# Mutating a minibinder against a thioredoxin family protein

The target is a thioredoxin family protein from Alphaproteobacteria.

Target sequence: MLKRRSVIAAGLSLAAAPVLARTAAAQGATKGTKPILIFAGDETSEACKVWRTQWEPLFKQAPVFQKVDYRVVFPKTPALLLKPASWPSDLRWVLDAFLMSQVGVEQGAETPRFFLVQNGQITFTAVGNNAWRDVMWPTLLDVTNSQP

Starting binder sequence: SEERRRELLEAIAETLERRRSFARQHEDSLREYERMAARVEALAAAAGGGADDAEVERAERRLATRGNRIRNNEELNTNIISNRMALLLLELA

All structures and binding outcomes described here are computed, and none has been measured.

## 1. I80V

I80, on binder helix 2, rests against target A97, M100 and S101. The model suggests that I80V leaves affinity for the target far lower than before. The mutant cannot be placed reliably on the target. Valine is a carbon shorter than isoleucine and may fill this site poorly with these neighbours around it. The starting design remains the template for the next mutation.

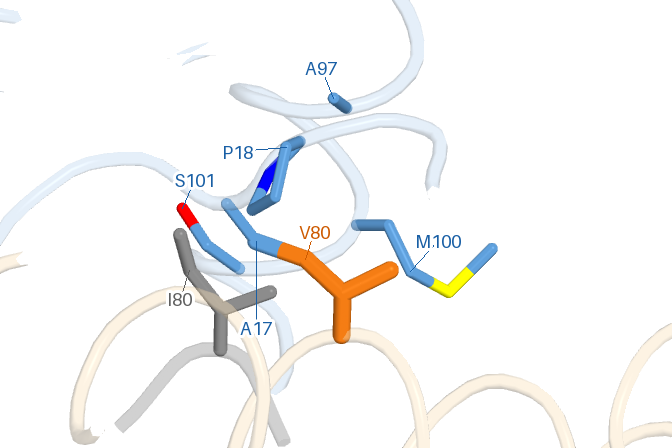
I80V near target A97, M100 and S101, with the old side chain in gray, the new one in orange and target residues in blue. Only one of the repeated predictions is pictured each time, with dashes for its possible hydrogen bonds; the text goes by what most predictions agree on, which may be fewer bonds.

## 2. R18P

R18, on binder helix 1, only grazes target Q27. In our computational screen, R18P is predicted to weaken binding sharply. No dependable complex emerges, and the mutation is dropped. Proline lacks the backbone NH that a helix uses for hydrogen bonding, so a disrupted helix is a likelier cause than the loss of so faint a contact.

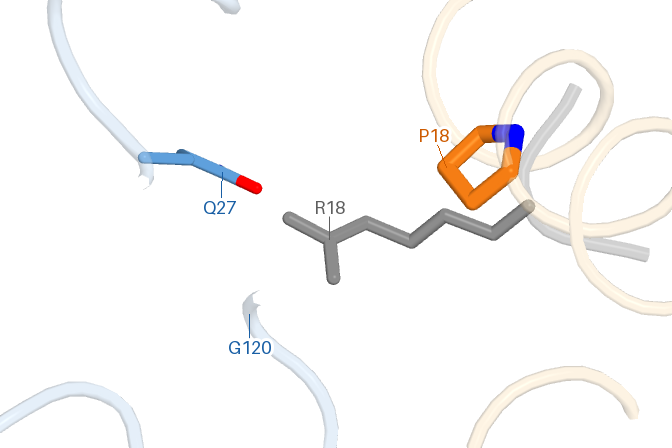
R18P laid onto the template's pose, with target Q27 and G120.

## 3. R62Y

R62, on binder helix 2, brushes target D142 and N145. If the binder takes on R62Y, its engagement with the target is expected to be severely impaired. The binding mode becomes uncertain, and the template stays. Such light contacts hardly explain the size of the effect, though a positive charge near acidic D142 may matter.

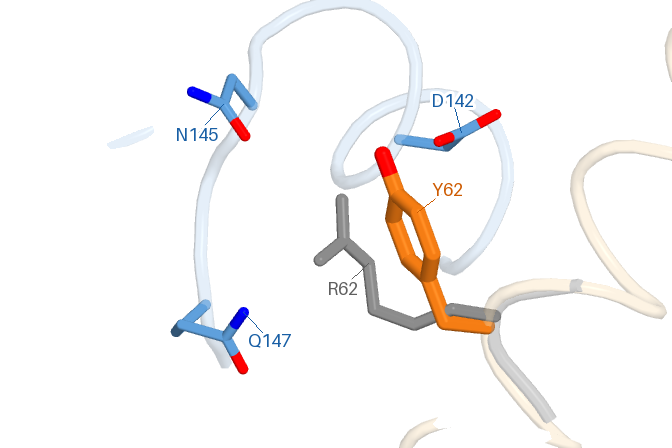
R62Y laid onto the template's pose, with target D142, N145 and Q147.

## 4. N77Q

N77, on binder helix 2, hydrogen bonds to the backbone of I122 in a target strand. Consider N77Q, which is predicted to improve binding greatly. Q77 bonds to the same backbone, but the binder adopts a different pose. The extra methylene may let the amide hold the strand while the helix settles into a better position. This mutant becomes the template.

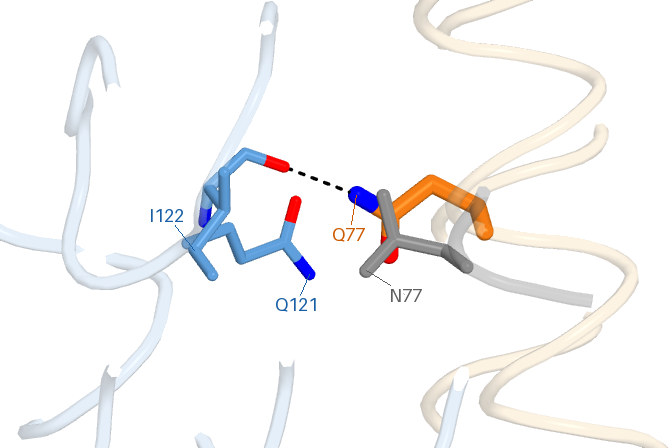
N77Q beside target Q121 and I122.

## 5. E14R, R24Q and R62T

E14 and R24, on binder helix 1, have no lasting contact with the target. Binder R62 now lies against target Q147 and hydrogen bonds to the backbone of P148. For this binder, the combination of E14R, R24Q and R62T greatly hinders predicted binding.

R14 and Q24 also find no consistent partner, while T62 only skims target D142. The pose shifts, and binder T65 loses its contact with D142. Losing the reach of arginine at 62 is a plausible cause, but the three effects cannot be separated. None of the mutations is kept.

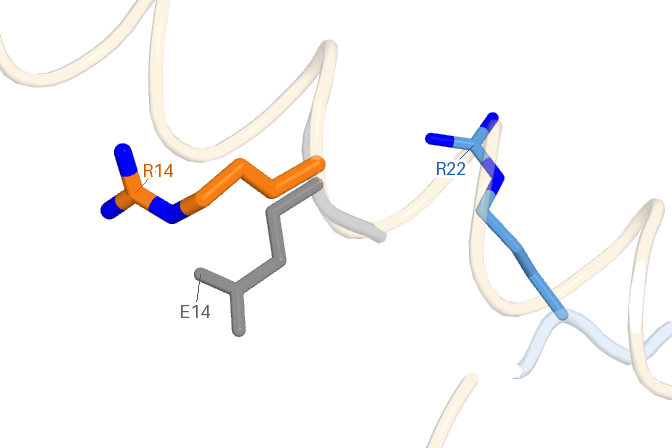
E14R near target R22, with the old binder laid onto the new pose.

## 6. L76H

L76, on binder helix 2, makes a hydrophobic contact with target I122. The model suggests that L76H leaves affinity much lower than the template's. It offers no trustworthy placement for the mutant. A polar imidazole is probably a poor substitute for leucine against an aliphatic side chain, and L76 stays.

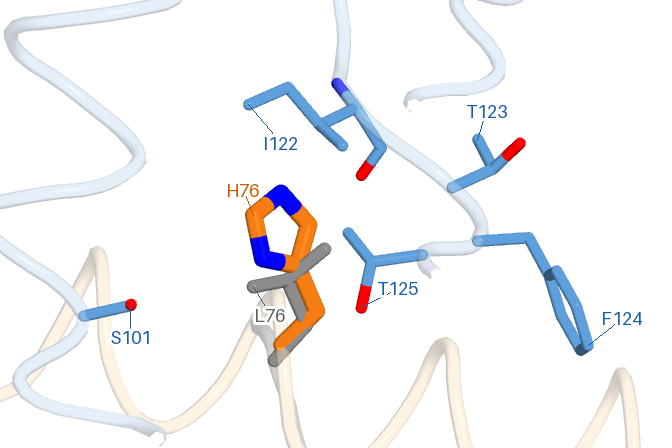
L76H laid onto the template's pose, with target S101, I122, T123, F124 and T125.

## 7. R69Y

R69, on binder helix 2, lies across target T139 and V143 and forms a salt bridge with D142. Our computational screen predicts that R69Y strengthens binding.

Y69 gives up the salt bridge but still touches T139 and V143. It also reaches the target strands, meeting T123 and F124 and hydrogen bonding to Q118. A ring tipped with a hydroxyl seems to suit this partly nonpolar site with a polar rim.

As the pose shifts, binder R62 leaves target Q147 and P148 for a salt bridge with D142 and a hydrogen bond to N145, perhaps making up for the charge removed at 69. Binder T65 loses touch with D142. The template now carries N77Q and R69Y.

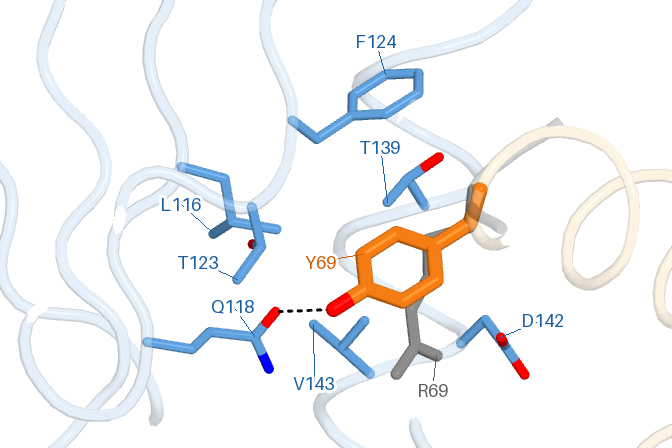
R69Y among target Q118, T123, F124, T139, D142 and V143.

## 8. T65Q, N72V and R84W

Along binder helix 2, T65 touches target P138, N72 meets F124, and R84 lies against M100. If the binder takes on T65Q, N72V and R84W, its modelled engagement with the target is heavily impaired. The complex is too uncertain for its contacts to be read. Valine's modest helix propensity or tryptophan's bulk could contribute, but no single mutation can be blamed. The template is unchanged.

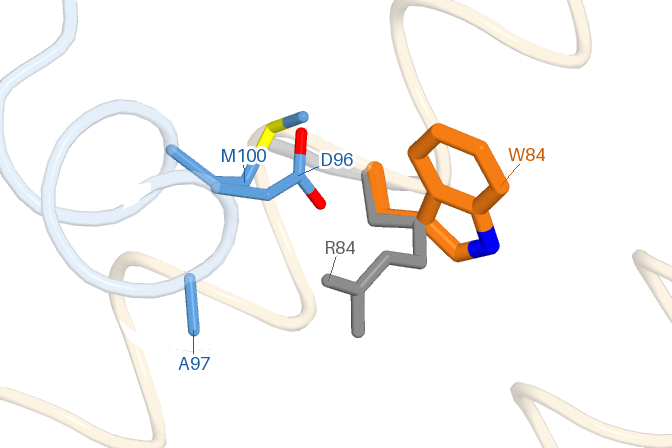
R84W laid onto the template's pose, with target D96, A97 and M100.

## 9. I80V

In the current template, binder I80 touches target A97 and S101. Consider I80V in this setting, where it is computed to worsen binding substantially. Again there is no reliable pose. Q77 and Y69 are apparently not enough to accommodate the shorter side chain, and the mutant is set aside.

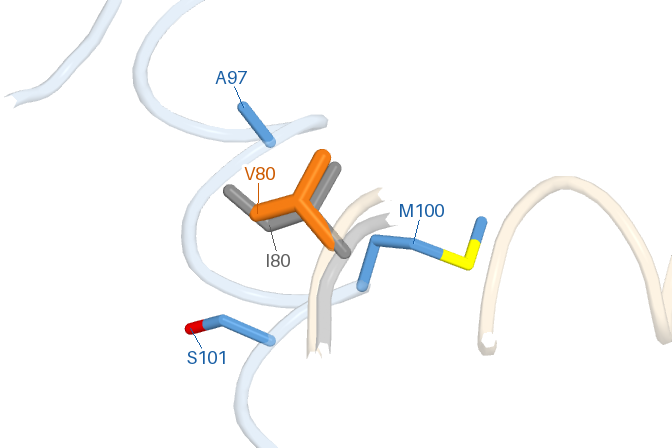
I80V laid onto the template's pose, with target A97, M100 and S101.

## 10. R62E, Q77M and L87E

Binder R62 pairs with target D142 and hydrogen bonds to N145, Q77 bonds to the target backbone at I122, and L87 touches target M100. Together, R62E, Q77M and L87E are predicted to hinder binding severely, and the template stays.

No convincing complex forms. Each mutation has a possible cost: E62 would face the like charge of D142, M77 has no amide for the backbone bond, and E87 would bring a charge next to methionine. Their individual shares are unknown.

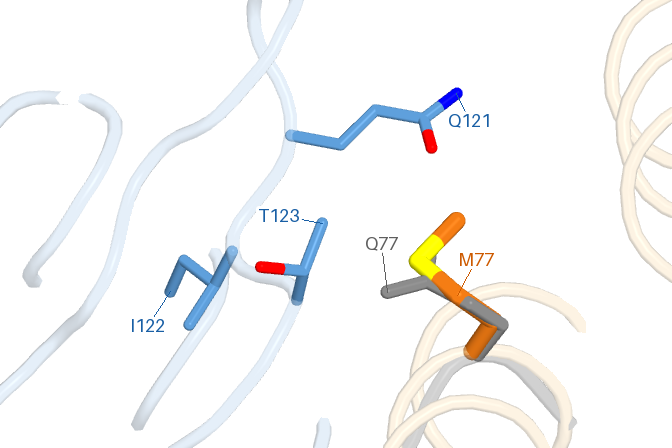
Q77M laid onto the template's pose, with target Q121, I122 and T123.

## 11. N73Y

N73, on binder helix 2, sits against target T123. The model suggests that N73Y leaves affinity about where it was. Y73 still meets T123 and adds a hydrogen bond to target Q121. The pose shifts, however, separating binder L76 from T123 and breaking the bonds from binder R62 to D142 and N145. The gain and the losses may cancel. The template retains N73.

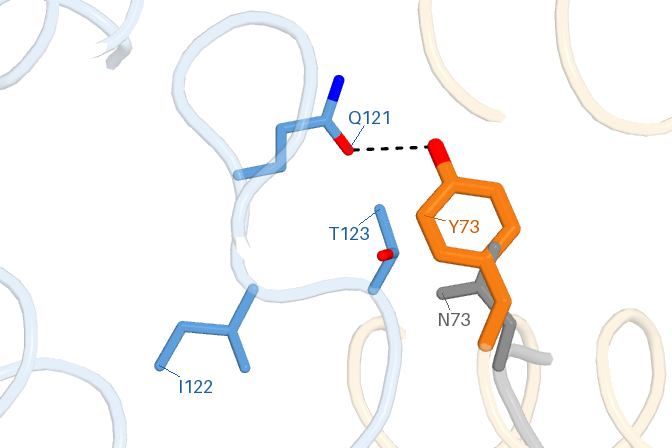
N73Y near target Q121, I122 and T123, with the old binder laid onto the new pose.

## 12. N72Q

Binder N72 leans on the target strand residue F124. In our computational screen, N72Q is predicted to weaken binding greatly. The binder takes a different pose, in which Q72 makes only glancing contact with target V103. With the rest of the template as it stands, the longer side chain may not fit beside F124. This mutant is not adopted.

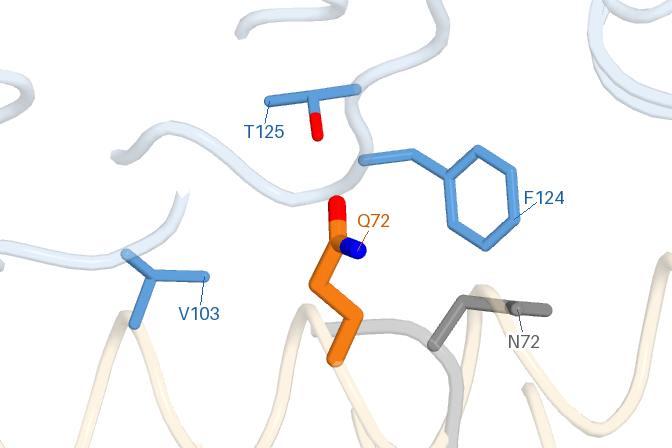
N72Q with target V103, F124 and T125.

## 13. A37R

A37, on binder helix 1, has no regular partner on the target. If the binder takes on A37R, its engagement is expected to be strongly impaired. R37 finds no partner either, yet the pose shifts and binder I80 parts from target A97. These contacts do not account for so large an effect. The template keeps A37.

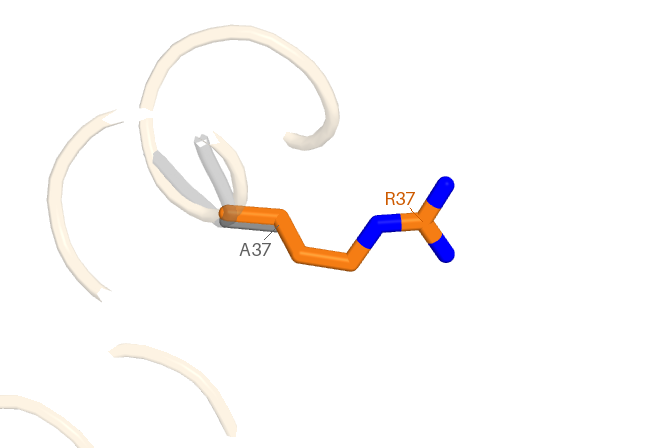
A37R with the old binder laid onto the new pose and no target residue close enough to draw.

## 14. A44R, N72Q and I80V

A44, on binder helix 1, makes no sustained target contact. On helix 2, N72 touches target F124, and I80 touches target A97 and S101. Consider A44R, N72Q and I80V together, which improve predicted binding and give a new template.

Q72 now lies against target V103 and F124 and hydrogen bonds to the backbone of T125. V80 meets target M100 and S101, while R44 has no persistent contact. The shifted pose brings binder E75 and L76 onto V103, and T65 onto T139. In exchange, binder N83 loses its packing against M100 and V103, and L87 leaves M100.

N72Q and I80V were each strongly unfavorable alone on the same template, so their effects depend on context. The smaller residue at 80 may permit a helix position that the longer one at 72 needs. A44R has not been tested alone, and an indirect contribution from it remains possible.

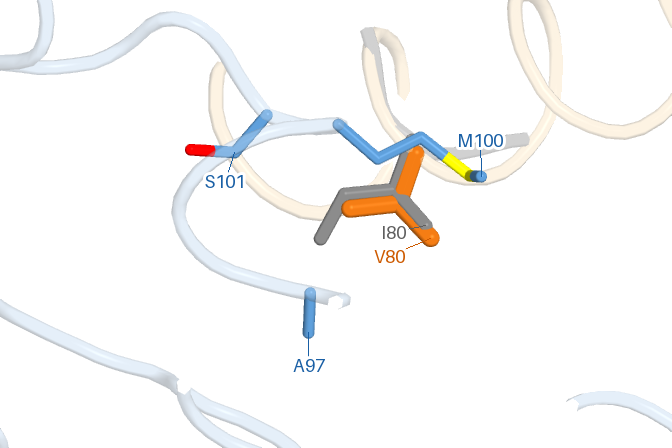
I80V near target A97, M100 and S101, with the old binder laid onto the new pose.

## 15. R84Y

Binder R84, toward the end of helix 2, runs alongside target M100. For this binder, R84Y is predicted to hinder binding greatly, and it is not kept. The mutant has no well-defined pose. A rigid ring may fit beside M100 less readily than flexible arginine, which would also be consistent with the triple mutant containing R84W.

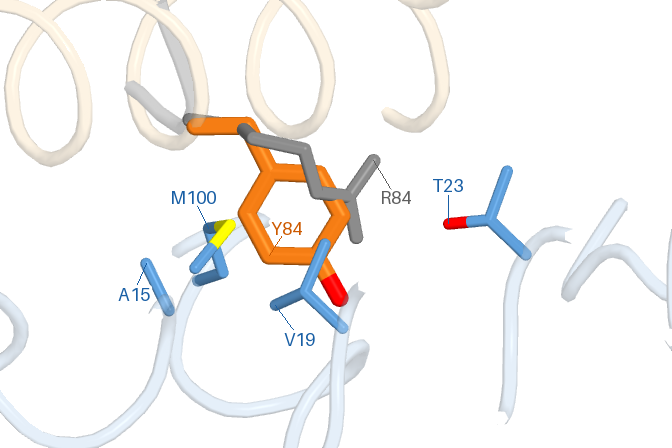
R84Y laid onto the template's pose, with target A15, V19, T23 and M100.

## The final design

The best design is mutant 14, which carries A44R, R69Y, N72Q, N77Q and I80V. It is predicted to bind far better than the starting design, and its interface is modelled with confidence.

Final binder sequence: SEERRRELLEAIAETLERRRSFARQHEDSLREYERMAARVEALRAAAGGGADDAEVERAERRLATRGNYIRQNEELQTNVISNRMALLLLELA

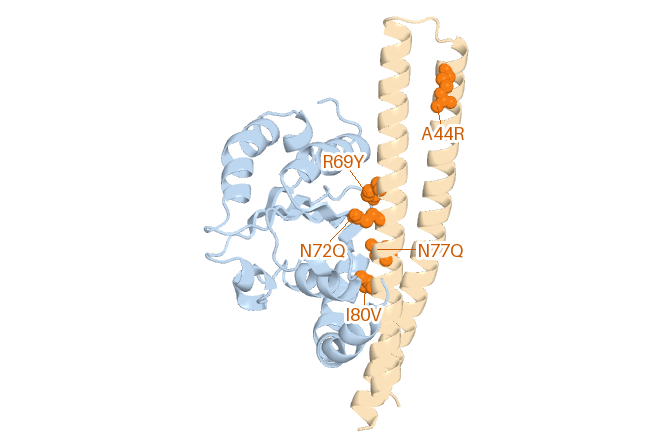
The whole final complex, with the target in pale blue, the binder in pale orange and side chains that differ from the start as orange spheres.

## What this target wants from a binder

The predictions favor an interface carried by binder helix 2. Facing the target strands, they prefer tyrosine at binder position 69, spanning T123, F124 and the helical residues T139 and V143 while bonding to Q118. They also prefer glutamine at 77 for the I122 backbone, and nonpolar leucine at 76 against target V103 and I122 to F124. Binder position 73 accepts tyrosine without a net gain.

At one end of the interface, the favored design pairs binder R62 and R66 with target D142. At the other, binder N79 and N83 bond to the target backbone at S101 and M100, respectively, and R84 lies along M100. The roles of R66, N79 and N83 rest on modelled contacts alone. Glutamine at 72 and valine at 80 are favored only in the combination that also includes R44.

The predictions argue against histidine at binder position 76, aromatic rings at 84 and replacing the arginine at 62. They also disfavor proline at 18 and arginine at 37, even though helix 1 has little direct contact with the target.